User: The target is a bacterial DUF2442 domain-containing protein.

Target sequence: MFYPIAVKALPSYKLHIEYSDGVIGKLDVSHLVGKGVFAFWNDYHNFEKVYISHNRAIAWSDEIDICPDAAYMEITGKTPHEVFPTLRKELVHA

Starting minibinder: MLRLYKIEIIFKYPDEKESLVYERYLTSSSELRAISQKFQMKDFFLKNGIEILSATLSYREIN

In silico complex, binder last:
């Protein structure tokens, strides 16, 4: 089980992130800039104000945050099977 | 209003026949946050060549 515990904004829309299991890495989120809620990052000073919320989110507000599962898999290069040991199979119920 | 959201993504790996289910629950007063997290997970799957068969967002209120 893992969750974010520390974050810092870096240049060029990158984040330094530390997880509860000791994983530490840099995440490039530049592909999100300008999309939906992330239009907020068009002002770079806004991007720099990232924090870990009380809900263990990598956040800029109650509406703007990073999915910790996506970030973890991107940083580690792991597949969903490697991160979620009991993925269930979808069966056709017809 | 505080809701328990469920993000469900049914997906398959390249060259695999069986589909799999990713589920994530989040408690939030912001529907935009839930929509954004669904988008971010879909984006991860797509850029890594994982086929998405369906992606749904559902919720219940918890007040």
């Amino acid at each position: 089980m893992f969750y974010p515990i520390a974050v810092k904004a870096l240049p060029s829309y990158k984040l330094h992130i530390e997880y509860s299991d000791g994983v530490i890495g840099k995440l490039d989120v530049s592909h999100l800039v300008g999309k939906g809620v992330f239009a907020f990052w068009n002002d770079y000073h806004n991007f720099e104000k990232v924090y870990i919320s009380h809900n263990r989110a990598i956040a800029w507000s109650d509406e703007i945050d990073i999915c910790p599962d996506a970030a973890y898999m991107e940083i580690t290069g792991k597949t969903p099977h490697e991160v979620f040991p009991t993925l269930r199979k979808e069966l056709v119920h017809a | 209003m505080l809701r328990l959201y469920k993000i469900e993504i049914i997906f398959k790996y390249p060259d695999e026949k069986e589909s799999l289910v990713y589920e994530r629950y989040l408690t939030s007063s912001s529907e935009l946050r839930a929509i954004s997290q669904k988008f971010q997970m879909k984006d991860f799957f797509l850029k890594n060549g994982i086929e998405i068969l369906s992606a749904t967002l559902s919720y219940r209120e918890i007040n």

Reply: All structures and binding outcomes here are in silico predictions, not measurements.

User: In the first trial, is the binder predicted to be worse after mutating its arginine 33 to histidine?

Reply: Yes, it is predicted to bind worse. Arg33, on the binder's first helix, forms a salt bridge with target Asp65. Histidine hydrogen-bonds to that residue and the target's Asp62 backbone, but its mostly neutral ring probably cannot replace the charge. Binder Arg24 also loses its salt bridge to target Asp69. The starting design remains the parent sequence.

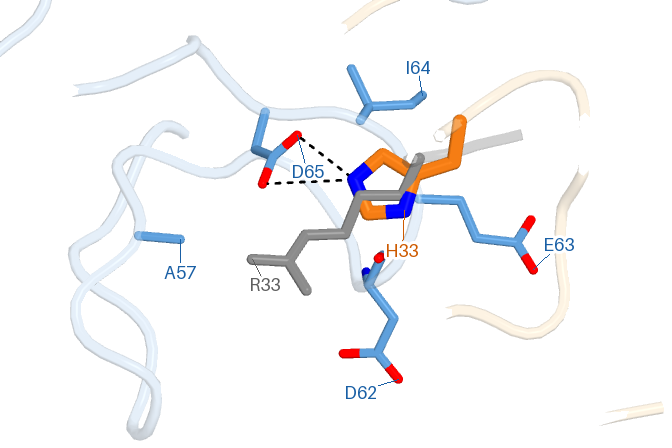
Arginine 33 to histidine near target Asp62, Glu63 and Asp65, with the old side chain gray, the new orange and target residues blue. Only one of the repeated predictions is pictured each time, with dashes for its possible hydrogen bonds; the description keeps to bonds found in a majority of the models.

User: How do tyrosine 22 to threonine and glutamate 23 to leucine together affect the modelled bound state?

Reply: It is strongly destabilised, and no reliable pose emerges. On the parent's second strand, Tyr22 hydrogen-bonds to target Asp69 and rests against Phe84, while binder Glu23 pairs with target Arg88. Threonine is probably too short and leucine has no charge, but their effects cannot be separated.

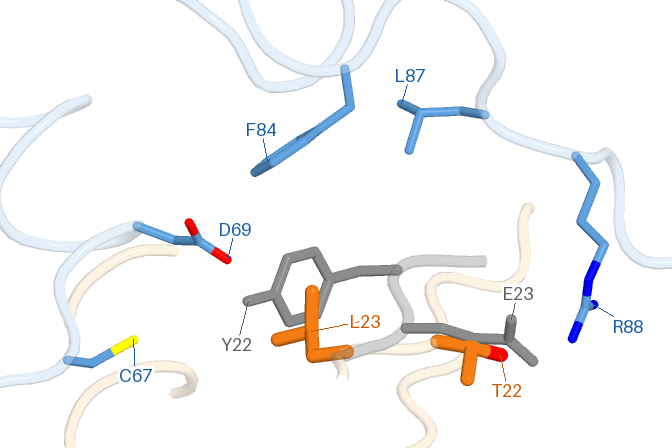
Tyrosine 22 to threonine and glutamate 23 to leucine, overlaid on the earlier pose, near target Asp69, Phe84 and Arg88.

User: Tell me whether mutating binder leucine 32 to isoleucine gains or loses predicted affinity.

Reply: Neither; it stays about level. This helix residue trades contact with target Val37 for Glu63, suggesting that the Val37 contact is dispensable. The parent keeps leucine.

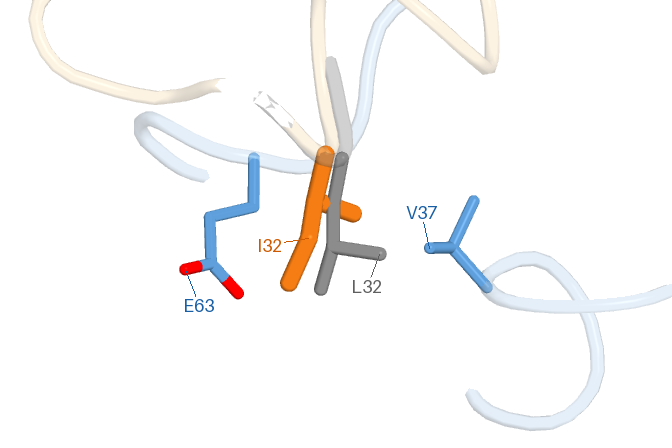
Binder leucine 32 to isoleucine, with target Val37 and Glu63.

User: Relative to the parent sequence, does methionine 41 to glutamate lose or gain computed affinity?

Reply: It loses a great deal, leaving the pose uncertain. From the binder's helix, Met41 lies against target Cys67, Asp69, Ala70 and Met73. Burying a negative charge on this mostly nonpolar patch, beside an aspartate, is probably costly.

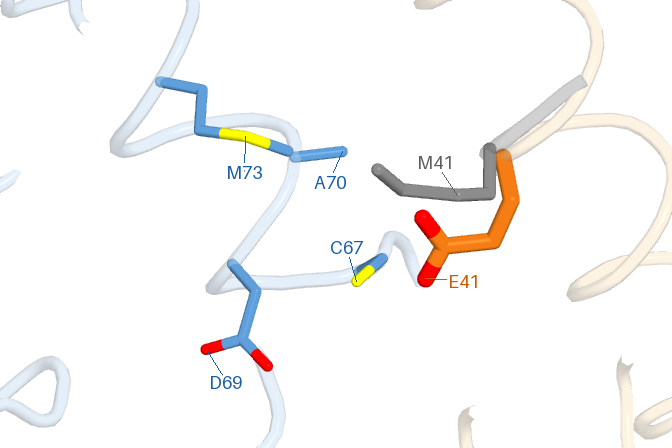
Methionine 41 to glutamate, with target Cys67, Asp69, Ala70 and Met73.

User: Is predicted binding worse or better with leucine 20 to tryptophan?

Reply: Better. On the binder's second strand, leucine touches target His81 and Lys89. Tryptophan keeps both and reaches Leu87 and Arg88, so its broad ring plausibly covers more of this target loop. Trp20 enters the parent sequence.

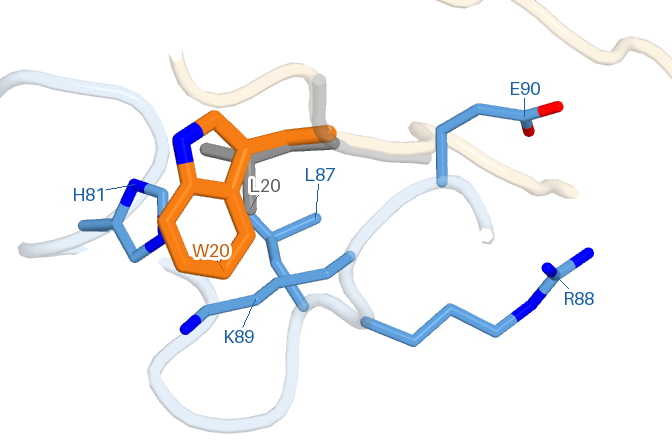
Leucine 20 to tryptophan, with target His81, Leu87, Arg88 and Lys89.

User: Could valine 21 to isoleucine, glutamine 37 to methionine and glutamine 40 to glutamate boost binding?

Reply: No, they are predicted to reduce it sharply. Binder Ile21 keeps its backbone hydrogen bond to target Arg88 but no longer packs against it. On the binder's helix, Met37 cannot hydrogen-bond to target Asp65, and Glu40 loses its bond to that residue's backbone while bringing a like charge close. Repulsion may contribute, though no mutation is isolated.

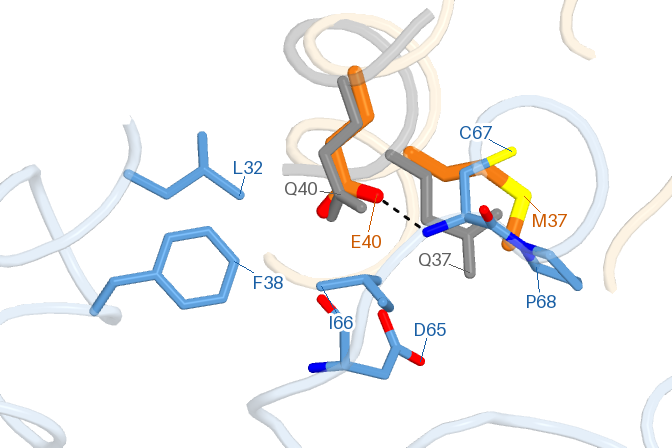
Glutamine 40 to glutamate and glutamine 37 to methionine, with target Asp65, Ile66 and Cys67.

User: Is the binder expected to be worse than its parent after serine 36 to isoleucine?

Reply: Yes, it is expected to bind far worse. Serine, on the binder's helix, only grazes target Val37, Phe38 and Asp65. Isoleucine presses against the first two, but binder Ser30 and Arg33 lose contact with target Glu63. The added bulk may keep the helix from seating properly.

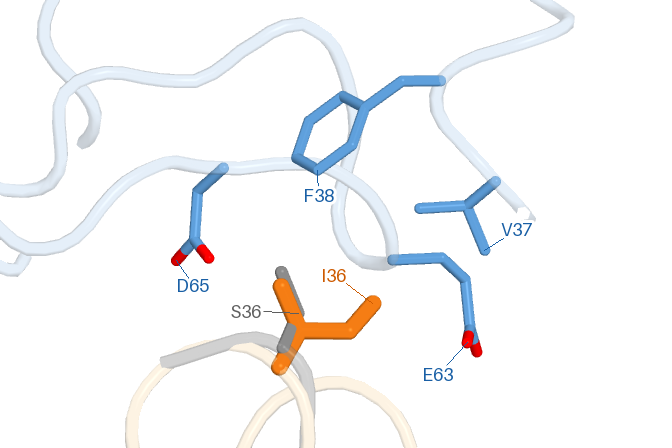
Serine 36 to isoleucine, with target Val37, Phe38, Glu63 and Asp65.

User: How would you characterise the impact of glutamine 37 to asparagine with phenylalanine 44 to tryptophan?

Reply: The modelled bound state is stabilised. Binder Asn37 preserves the hydrogen bond to target Asp65 and contact with Cys67. Further along the helix, Trp44 keeps phenylalanine's contacts with target Met73 and Glu74 and adds Pro80. That wider coverage could explain the gain, although the trial tests only the pair. Both are carried forward.

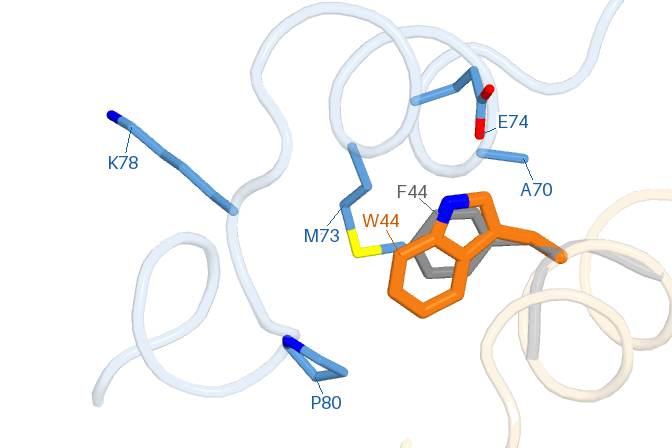
Phenylalanine 44 to tryptophan, with target Met73, Glu74 and Pro80.

User: Does the glutamine 40 to lysine variant gain or lose predicted affinity?

Reply: It loses heavily, with no dependable pose. Binder Gln40 nestles against target Leu32, Ile66 and Cys67 and hydrogen-bonds to the backbone of Asp65 and Cys67. An amide can both donate and accept hydrogen bonds, whereas lysine only donates. With the earlier glutamate variant, this suggests the site suits neither charge.

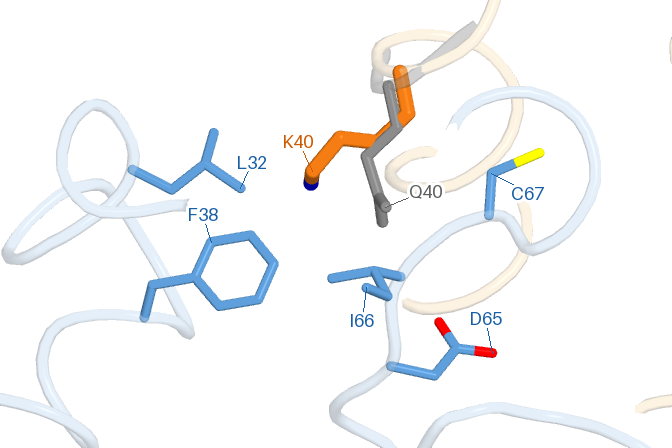
Glutamine 40 to lysine, with target Leu32, Asp65, Ile66 and Cys67.

User: Against the parent sequence, do isoleucine 10 to methionine and phenylalanine 11 to tyrosine lose or gain affinity?

Reply: They are predicted to lose much of it. On the binder's first strand, position 10 gives up contact with target Glu90, while Tyr11 still meets target Pro80. Nearby binder Tyr13 loses its hydrogen bonds to target His81 and its contact with Pro80, so the damage may be partly indirect.

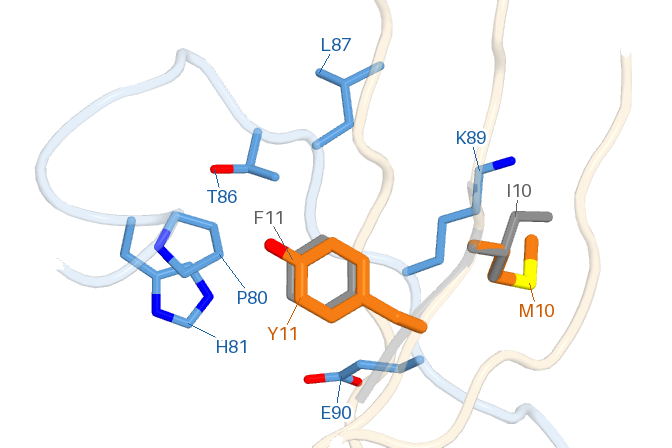
Phenylalanine 11 to tyrosine and isoleucine 10 to methionine, with target Pro80, His81 and Glu90.

User: Is computed binding worse or better with tyrosine 13 to leucine and glutamate 23 to aspartate?

Reply: Much worse. From a binder loop, Tyr13 rests on target Pro80 and His81 and hydrogen-bonds to the latter's side chain and backbone. Leucine, with no hydroxyl, merely brushes His81. Binder Asp23 retains the salt bridge to target Arg88, though binder Glu8 loses its own. Losing tyrosine is a plausible cause, but is not tested alone.

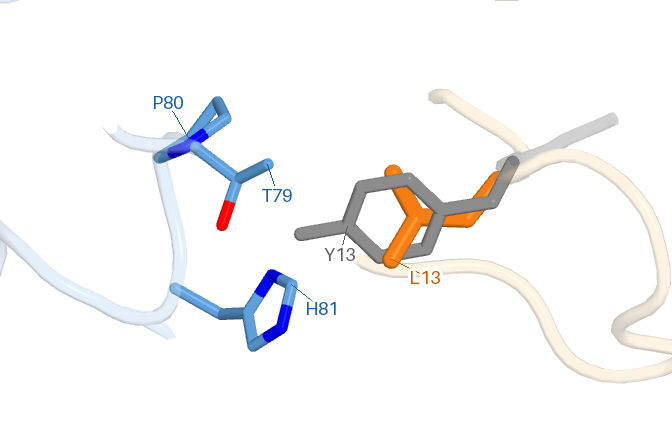
Tyrosine 13 to leucine, with target Thr79, Pro80 and His81.

User: Could glutamate 18 to alanine and valine 21 to tyrosine strengthen binding?

Reply: No, the prediction is weaker binding. Alanine removes the binder loop's salt bridge to target Lys89. Binder Tyr21 keeps its backbone bond to target Arg88 but loses contact with Glu90, and binder Glu8 again stops pairing with Arg88. Either mutation could be responsible.

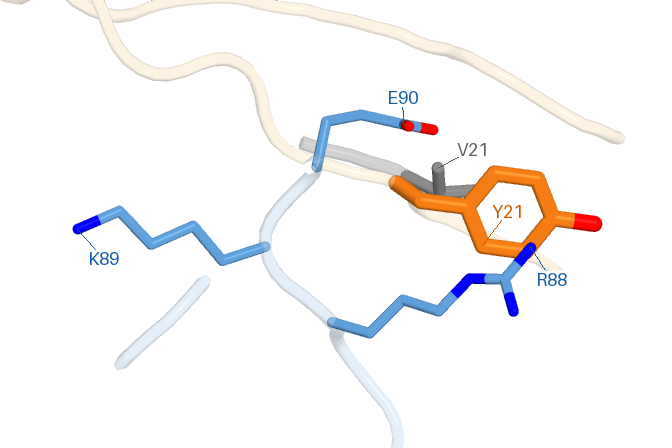
Valine 21 to tyrosine, with target Arg88, Lys89 and Glu90.

User: Is the binder worse than its parent after serine 19 to alanine?

Reply: No, it is predicted to bind about the same. This loop residue touches target Glu90 and hydrogen-bonds to it backbone to backbone. Alanine does both, so the hydroxyl seems unnecessary. The parent keeps serine.

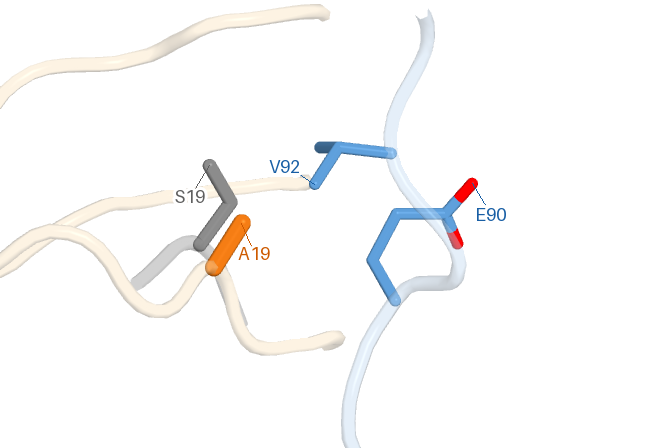
Serine 19 to alanine, with target Glu90 and Val92.

User: What do valine 21 to alanine, arginine 24 to lysine and arginine 33 to glutamine do to the modelled bound state?

Reply: It is destabilised. Binder Ala21 no longer reaches target Glu90, and binder position 24 shifts from target Pro68 to Cys67. Binder Gln33 replaces the salt bridge to target Asp65 with a hydrogen bond. That echoes the histidine result, though the other mutations may contribute.

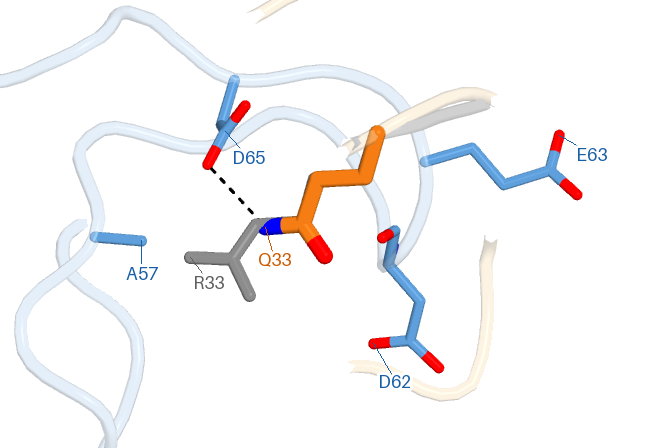
Arginine 33 to glutamine, with target Asp62, Glu63 and Asp65.

User: Tell me whether glutamate 18 to aspartate with tyrosine 25 to glutamate gains or loses affinity.

Reply: Neither; predicted affinity is essentially unchanged. Binder Asp18 still pairs with target Lys89, so either acid appears adequate. Position 25, on the binder's second strand, has no lasting target contact before or after. Neither mutation is kept.

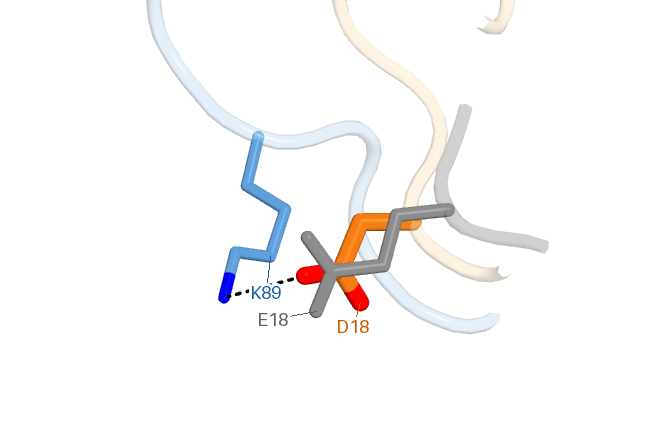
Glutamate 18 to aspartate, with target Lys89.

User: Compared with the parent, does phenylalanine 11 to isoleucine with aspartate 43 to glycine lose or gain affinity?

Reply: It shows a large predicted loss. Binder Ile11 leaves target Pro80 and only skims Leu87. Glycine removes the binder's hydrogen bond to target His31 and may also loosen the helix. Both changes could plausibly hurt.

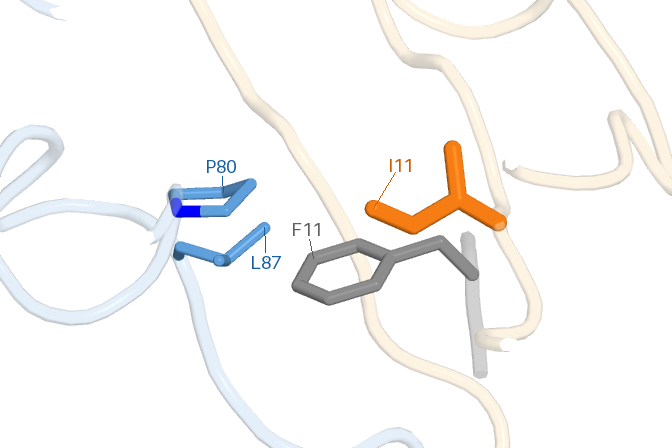
Phenylalanine 11 to isoleucine, with target Pro80 and Leu87.

User: Is predicted binding worse or better with serine 19 to aspartate, serine 36 to tyrosine and glutamine 40 to phenylalanine?

Reply: Far worse. Binder Asp19 loses the backbone bond to target Glu90. Binder Tyr36 lies against target Gly36, Val37 and Phe38, adding bulk where isoleucine fared poorly. Binder Phe40 reaches target Ala70 but cannot make glutamine's hydrogen bonds. The extra packing apparently does not compensate.

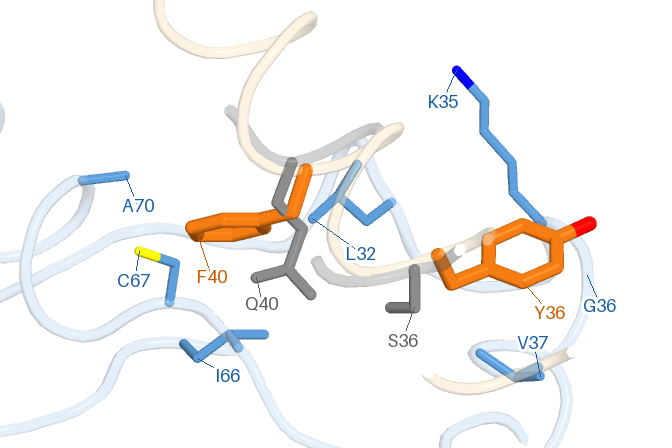
Glutamine 40 to phenylalanine and serine 36 to tyrosine, with target Gly36, Val37, Ile66, Cys67 and Ala70.

User: Could asparagine 37 to glutamine, methionine 41 to leucine and serine 54 to arginine boost binding?

Reply: Yes, the prediction improves, and all three are kept. Restored binder Gln37 makes the same contacts as asparagine. Binder Leu41 stays nonpolar but touches only target Cys67 and Ala70, while Arg54, on the binder's third strand, makes no persistent target contact. Binder Arg24 regains a salt bridge to target Asp69, which may help, but the contacts do not identify the responsible mutation.

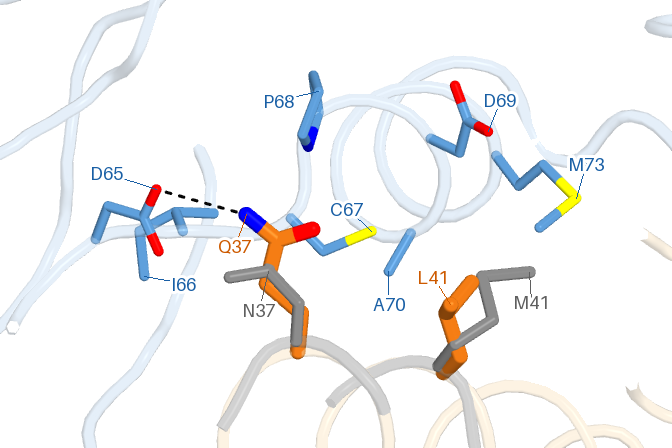
Methionine 41 to leucine and asparagine 37 to glutamine, with target Asp65, Cys67, Asp69 and Ala70.

User: Which design is best overall?

Reply: That last variant, which differs from the start by Trp20, Leu41, Trp44 and Arg54. Its predicted binding is far better, with a confidently modelled interface.

Final sequence: MLRLYKIEIIFKYPDEKESWVYERYLTSSSELRAISQKFQLKDWFLKNGIEILRATLSYREIN

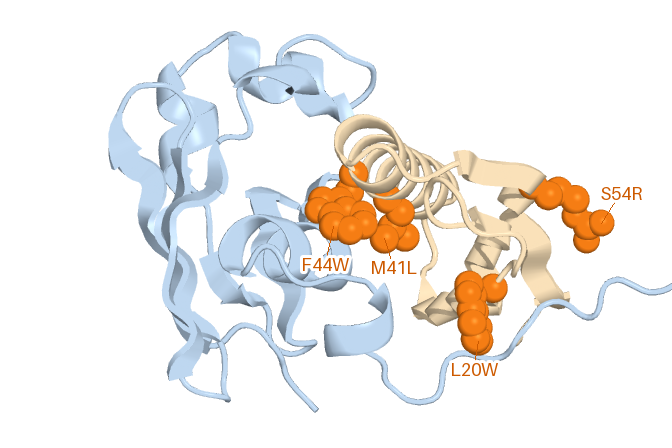
The final complex, with the target pale blue, the binder pale orange and side chains that differ from the start as orange spheres.

User: What does this target want from a binder?

Reply: On the binder's helix, the predictions favor a neutral amide at 40 for the backbone of target Asp65 and Cys67, a nonpolar residue at 41 against Cys67 and Ala70, and a small residue at 36. Arginine at 33 and an amide at 37 suit target Asp65, and tryptophan at 44 spans target Met73, Glu74 and Pro80.

Along the binder's strands and loop, they favor tryptophan at 20 and backbone pairing from 19 and 21 to target Glu90 and Arg88. Combined mutations also suggest retaining binder Phe11 and Tyr13 at target Pro80 and His81, binder Tyr22 at target Asp69, and acids at binder 18 and 23 for target Lys89 and Arg88.

They disfavor charge at binder position 40, an acid at 41, bulk at 36 and loss of the positive charge at 33.